# Side-chain changes in a minibinder against protein canopy homolog 1

How does a helical binder hold on to a surface made mostly of loops, where aromatic rings, charged side chains and exposed backbone lie close together? This site on protein canopy homolog 1 from Xenopus laevis poses that problem for an 88-residue minibinder.

Target sequence: KRDPILYCGACRALVDELLYEIRKVNPKKTVDVGSFRISPDGKQEQNKVPFAKSELYLTDVLEEICEKMNDYGLYVDPTTQEKSYKRFAPRDNEGIGSVDFKNFQFNPEESNSLKYACERVVEEHEDEVLSVITKENDNLADKLCTEETGLCKEYLHNEL

Starting binder: NEEEEERRREIFLFRMRILKKLLKLYKKQAGLPEEEVERKMEELIESVKRGRSMDEAIKELAEFVKEVMDEEYQELMLDFVEIVGEDQ

Backbone model:
């Protein structure tokens, strides 16, 4: 039986890391995708997508993405005692002093569990990941992790 | 017992690798070379793997943090050094 906090956390962390990898790529870089549509003049139409959101790039990124779970740890909110998985390693645009290390629980079992959960999400939901990431522009974690996969639970107050 | 000590060492080494990552990020963000951090942290990690006292390694780790970080960040990272040494 799967831990819902762990699998929701893995799913949200996966989206965070994918979006970061996408942001690293030149937004003007594109690739052609195959199309069977024929224009009125008889030429095959070429559909271009941003390279950063192409199946080619995303499947390559997905091969190693769960190694990034090593940058996440179990966070315990000091007021509510609620558990969640948060990134403790700052991004390039964040200072190292922005991280609340004292409220993290750092142990290898949590890290290994998060990586394993990430790998299961990628293995089981690759099609949903590719579909949401390529077709949507906002709220990607909610769309993948709550709506498409159900790994996170939907809350009424969060809908509005 | 031996399993508990092995687990404690495993957690300690795990946390040392997190600290190494954080120190390297600090150096990268400051535009400084990371080689000193890599060398020193791997030396400390290997020494603990070979049986060096975790308490002794923590003391050396704290001195290294003071040596390589600007004063602005020392308290934060010394707090993490304390986390490295905590029993869980």
């Amino acid at each position: 039986k799967r831990d819902p906090i762990l699998y929701c956390g893995a799913c949200r962390a996966l989206v965070d890391e994918l979006l970061y990898e996408i942001r690293k790529v030149n937004p003007k870089k594109t690739v052609d995708v195959g199309s069977f549509r024929i224009s009125p003049d008889g030429k095959q139409e070429q559909n271009k997508v941003p390279f950063a959101k192409s199946e080619l790039y995303l499947t390559d990124v997905l091969e190693e993405i769960c190694e990034k779970m090593n940058d996440y740890g179990l966070y315990v909110d000091p007021t509510t005692q609620e558990k969640s998985y948060k990134r403790f390693a700052p991004r390039d645009n964040e200072g190292i002093g922005s991280v609340d290390f004292k409220n993290f629980q750092f142990n290898p079992e949590e890290s290994n569990s998060l990586k394993y959960a990430c790998e299961r999400v990628v293995e089981e939901h690759e099609d949903e990941v590719l579909s949401v990431i390529t077709k949507e522009n906002d709220n990607l974690a909610d769309k993948l992790c709550t709506e498409e996969t159900g790994l996170c639970k939907e809350y009424l107050h969060n809908e509005l | 017992n031996e399993e508990e000590e092995e687990r404690r060492r495993e957690i300690f080494l795990f946390r040392m690798r997190i600290l190494k990552k954080l120190l390297k990020l600090y150096k990268k963000q400051a535009g400084l070379p990371e080689e000193e951090v890599e060398r020193k942290m791997e030396e400390l990690i290997e020494s603990v793997k070979r049986g060096r006292s975790m308490d002794e390694a923590i003391k050396e780790l704290a001195e290294f943090v003071k040596e390589v970080m600007d004063e602005e960040y020392q308290e934060l990272m010394l707090d993490f050094v304390e986390i490295v040494g905590e029993d869980q």

Every structure and outcome here is predicted by computer, with no laboratory measurement behind it. The binder meets the target through helices 1 and 4. Each variant is built on and compared with the template, the best design so far. All changes are in the binder.

## L22Y

What happens when tyrosine replaces Leu22 in helix 1?

Computed binding goes down, and leucine stays. Leu22 rests against target Ile96 and Phe101. Tyrosine also reaches target Phe88, Ala89 and Pro90, hydrogen-bonding to the Phe88 backbone. However, binder Ile11 and Tyr73 lose contacts, so the larger ring may disturb the overall fit.

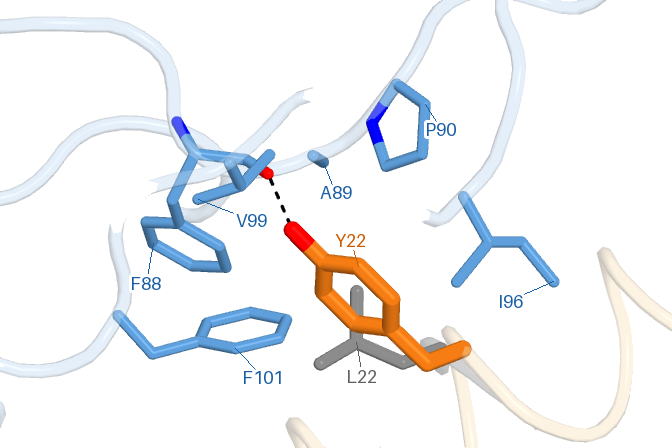
L22Y beside target Phe88, Ile96 and Phe101, with the old side chain gray, the new one orange and target residues blue. The close-ups each come from a single predicted structure, whose polar contacts are dashed; some don't hold up in repeat predictions, and the text doesn't count them.

## I11N, Q29H and S53E

How do Asn11, His29 and Glu53 fare together?

They are predicted to be neutral, and the template stands. His29 hydrogen-bonds to target backbone at Arg91, Asp92, Asn93 and Gly95, whereas Gln29 reaches Arg91 and Glu94. Asn11 only grazes target Pro108, and binder Arg7 loses its salt bridge to target Glu109. Gains and losses may cancel; position 53 lies outside the interface.

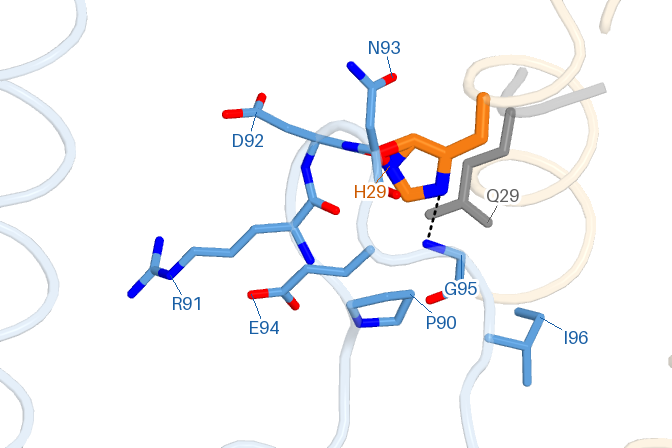
Q29H beside the target loop from Pro90 to Ile96.

## E10M and I11F

What about methionine and phenylalanine early in helix 1?

Predicted affinity probably falls, so neither is kept. Met10 removes a negative charge near target Glu109 but scarcely reaches Pro108, while Phe11 lies against target Asn107 and Pro108. Loss of the binder's Arg7 salt bridge may contribute.

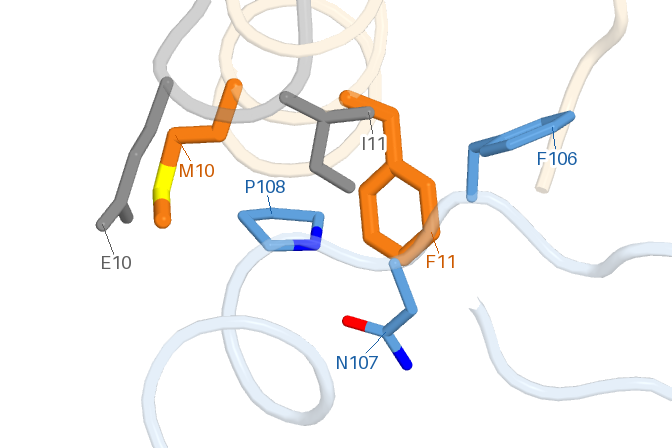
E10M and I11F near target Phe106, Asn107 and Pro108.

## R7N, F14L and F80E

What follows from replacing Arg7, Phe14 and Phe80 at once?

The variant scores far below the template and is dropped. It cannot be placed reliably on the target, so its contacts are unknown. In the template, Arg7 pairs with target Glu109, Phe14 covers target Phe106 through Pro108 and Ser111, and Phe80 meets target Phe101 and Phe106. A charge against those rings is plausibly costly, but no change is isolated.

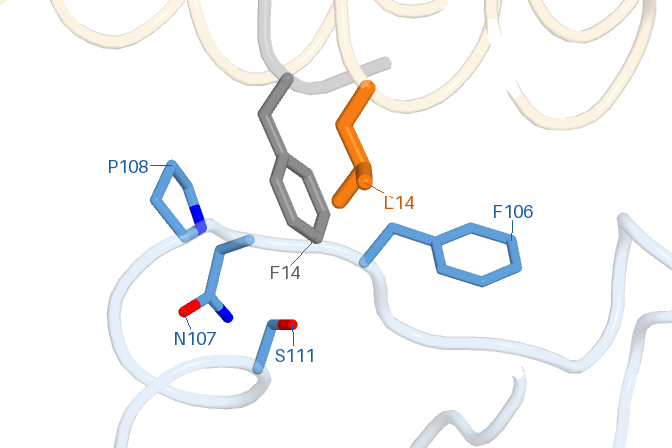
F14L with target Phe106, Asn107, Pro108 and Ser111.

## Q29H

How does His29 behave alone?

Computed binding goes up slightly, making this the template. Glutamine's hydrogen bonds to target backbone give way to packing against target Ile96, which also gains binder Tyr26 and loses binder Leu22. The Tyr26 contact appears in lower-ranked variants too, so it cannot explain the gain alone.

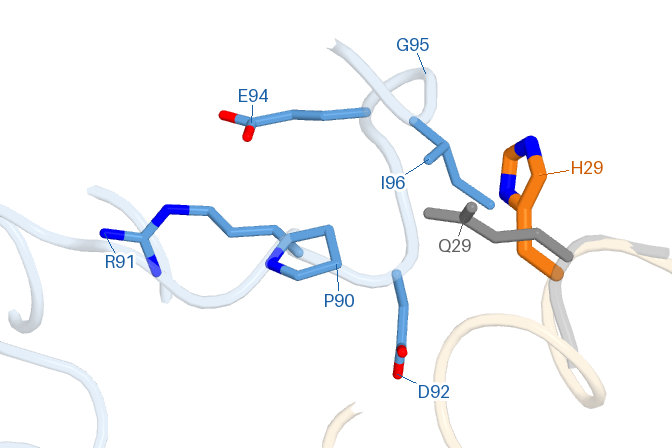
Q29H near target Arg91, Glu94 and Ile96.

## K49E, K59E and I83V

Do two charge reversals and a smaller residue at 83 matter?

Predicted affinity holds about level, and none is adopted. Positions 49 and 59 make no lasting target contact. Val83 keeps target Phe101 and trades Lys102 for Phe106. Binder Lys21 gains a hydrogen bond, while binder Lys28 loses its salt bridge to target Asp92.

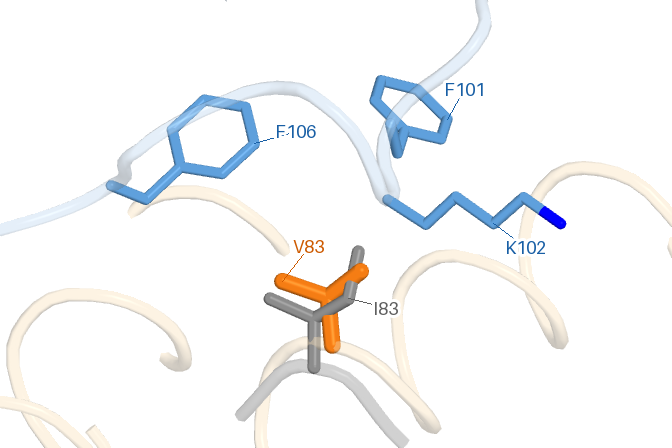
I83V with target Phe101, Lys102 and Phe106.

## D70P and E86R

What do proline and arginine do in the binder's loops?

The pair is predicted to be slightly beneficial and joins the template. Unlike glutamate, Arg86 reaches the target, hydrogen-bonding to the Lys102 backbone. Binder Arg15 adds a hydrogen bond to target Asn107. Pro70 stays off the interface but might stiffen its loop.

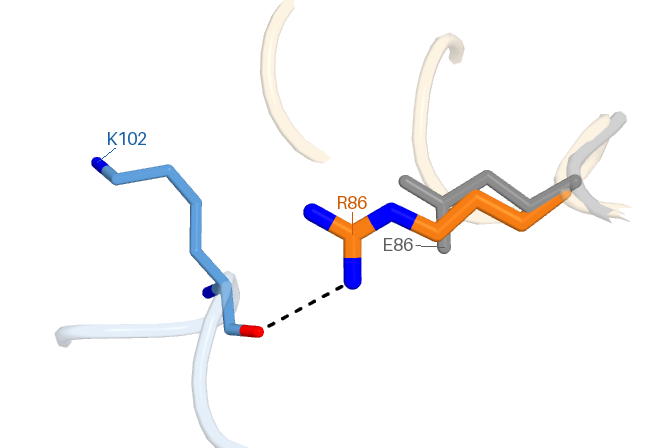
E86R beside target Lys102.

## R15F, K21H and Q88T

What if rings replace two basic residues, with threonine at the chain's end?

Predicted affinity falls steeply, and the template stays. Phe15 still leans on target Phe106 but cannot make arginine's hydrogen bonds to Asn107 and the Gln105 and Phe106 backbone. His21 turns a salt bridge with target Asp71 into a hydrogen bond. These losses seem likelier causes than the change at peripheral position 88.

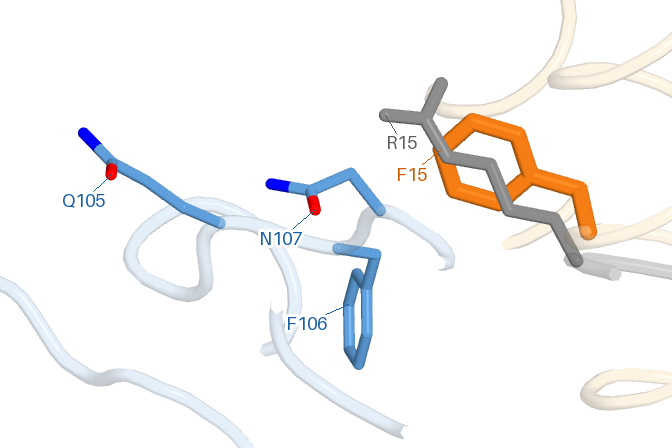
R15F with target Gln105, Phe106 and Asn107.

## I11N, K66R and I83V

How do Asn11 and Val83 perform alongside Arg66?

This variant is predicted to bind more tightly and becomes the template. The changed residues' own contacts hardly differ, and Arg66 has none with the target. Binder Asp79 and Glu82, however, gain salt bridges to target Lys102. These may explain the improvement, though which change brings them about is unclear.

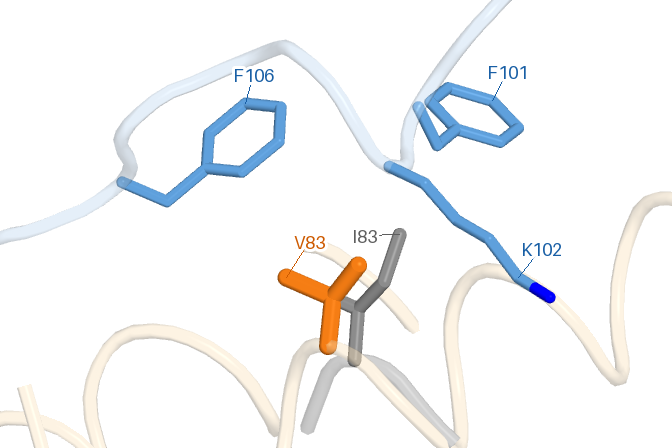
I83V near target Phe101, Lys102 and Phe106.

## N11I, K27L, F80M and Q88N

What comes of restoring Ile11 while adding Leu27, Met80 and Asn88?

The variant scores slightly above the template and replaces it. Flexible, nonpolar Met80 keeps phenylalanine's contacts with target Phe101 and Phe106. Ile11 only skims the target, and positions 27 and 88 stay clear. Binder Arg15 and Lys21 regain hydrogen bonds, which may help.

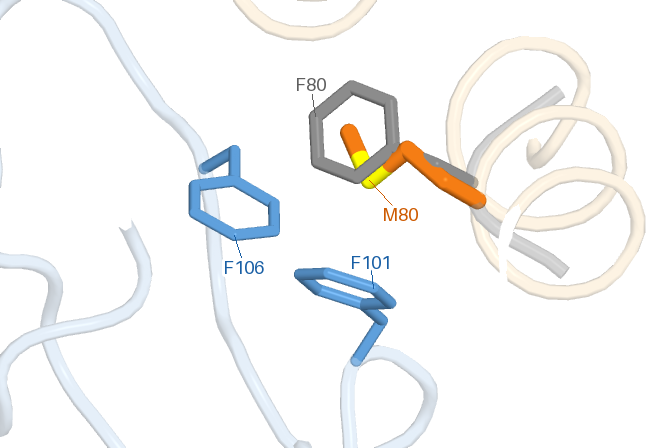
F80M against target Phe101 and Phe106.

## M77F

Does an aromatic ring at 77 make a difference?

Computed binding is essentially unchanged, so methionine remains. Both side chains touch target Phe101. New contacts from binder His29 may offset polar ones lost by binder Arg7, Arg15 and Lys21.

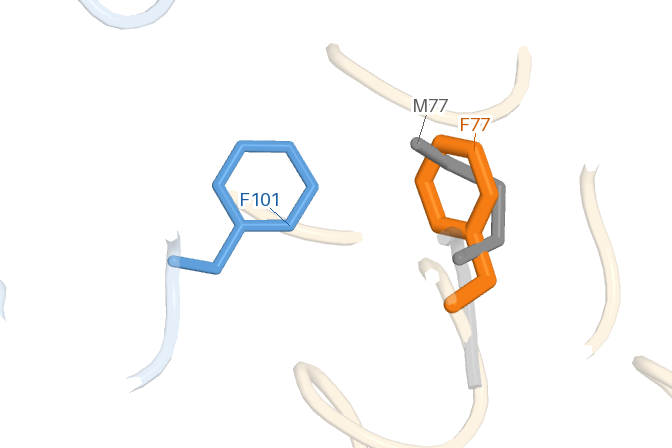
M77F beside target Phe101.

## R17N, R52M, M54I and K59E

What is the effect of replacing three basic residues and Met54?

The set is predicted to be neutral and is not retained. None of these positions steadily touches the target before or after, which may explain the tolerance.

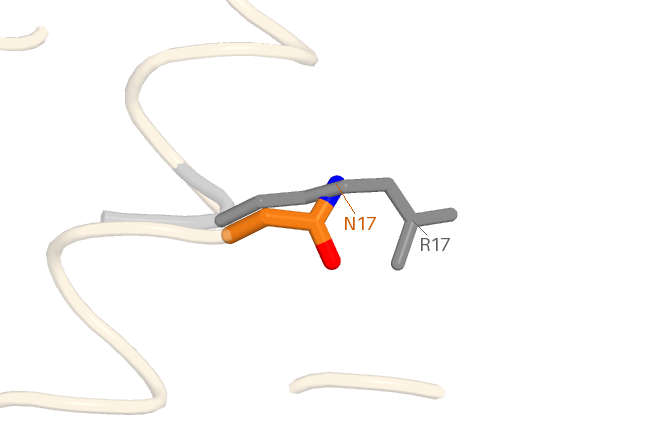
R17N, with no target residue close enough to draw.

## D79Y

What happens with tyrosine in place of Asp79?

The variant is predicted to bind far more weakly, so aspartate stays. Tyrosine lies against target Phe101 and Lys102 but cannot form the salt bridge to that lysine. Binder Glu82 loses its bridge too, and binder Val83 its Lys102 contact. Added packing apparently cannot replace charge pairing here.

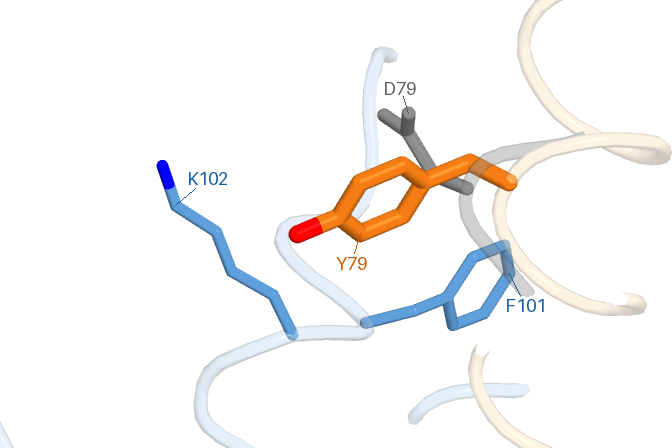
D79Y with target Phe101 and Lys102.

## Y26V, H29L, M77W and M80L

How does a different nonpolar set across both contact helices fare?

Computed binding goes down sharply, and the set is discarded. The binder shifts on the target. Val26 loses target Pro90 and barely reaches Ile96, while Leu29 cannot hydrogen-bond to target Glu94. Trp77 leaves target Phe101, and both Leu80 and binder Arg15 lose target Phe106. No single change can be blamed.

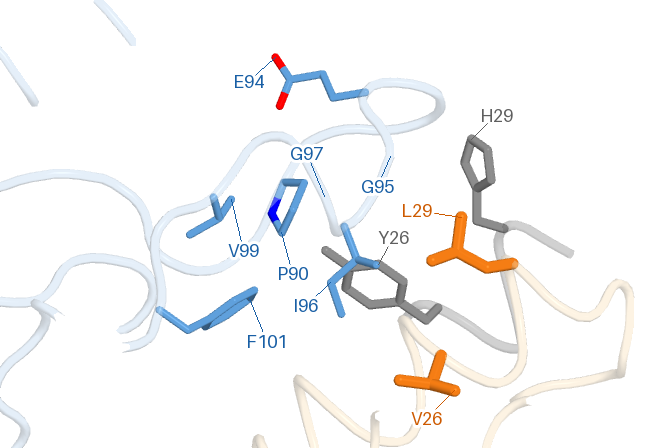
Y26V and H29L near target Pro90, Glu94 and Ile96.

## E6R, L23M and R66L

Do Arg6, Met23 and Leu66 alter the prediction?

The variant scores about level with the template, which stays. Neither the old nor the new side chains engage the target steadily, though binder Arg15 adds a hydrogen bond to the target's Gln105 backbone.

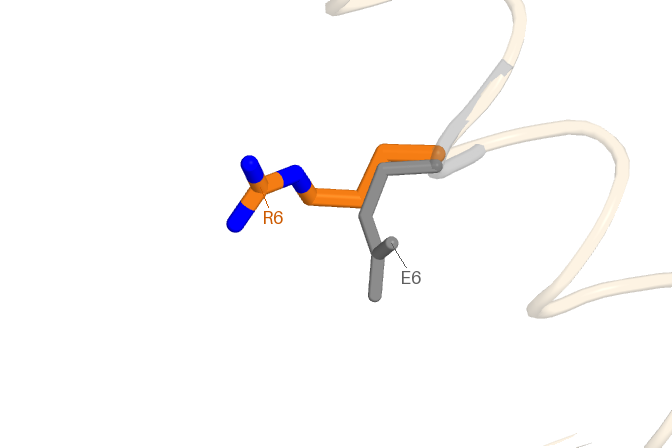
E6R, with no target residue near enough to show.

## M54L and R86E

What if position 86 returns to glutamate, together with Leu54?

Predicted affinity barely moves, and the template is retained. Position 54 stays outside the interface. Glu86 gives up arginine's hydrogen bonds to target backbone at Lys102 and Phe104, suggesting that they contribute little here.

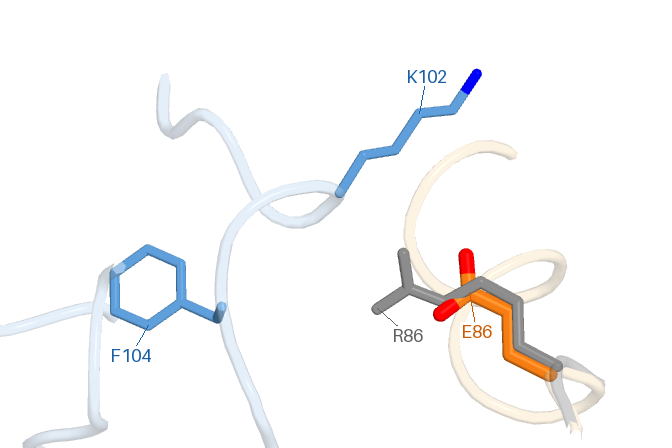
R86E near target Lys102 and Phe104.

## The final design and what the target wants

The best design overall: NEEEEERRREIFLFRMRILKKLLKLYLKHAGLPEEEVERKMEELIESVKRGRSMDEAIKELAEFVREVMPEEYQELMLDMVEVVGRDN

It carries K27L, Q29H, K66R, D70P, F80M, I83V, E86R and Q88N, and is predicted to bind far more tightly than the start.

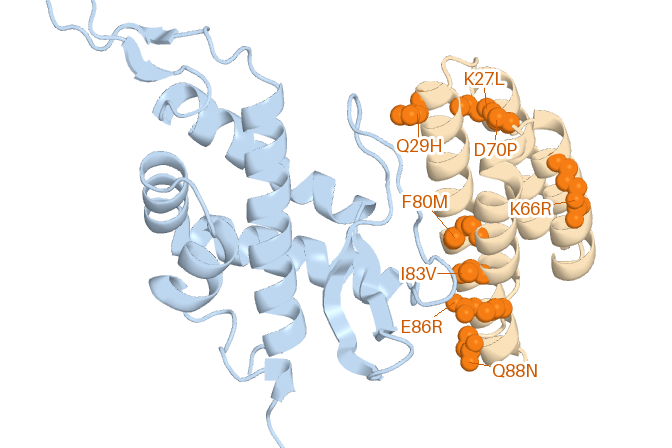
The final complex, with the target pale blue, the binder pale orange and side chains that differ from the start as orange spheres.

The predictions favor a nonpolar center. Binder Phe14, Ile18 and Leu22 on helix 1, with Leu76, Met77, Met80 and Val83 on helix 4, cover target Phe88, Phe101 and Phe106. Positions 77 and 80 accept methionine or phenylalanine. Binder Tyr26 and His29 lay their rings against the target loop around Ile96.

Around that center, the predictions favor matched polar groups. The clearest case is binder Asp79, which joins Glu82 in pairing with target Lys102. Combined changes also support keeping binder Arg15 for the target's Phe106 backbone and binder Lys21 for target Asp71.

The predictions disfavor trading these charged partners for aromatic rings, or enlarging Leu22 to tyrosine. Variants that shrink Phe14 or Tyr26, or put a charge at 80, also fare badly, although those changes are never tested alone. More contacts do not by themselves mean higher predicted affinity.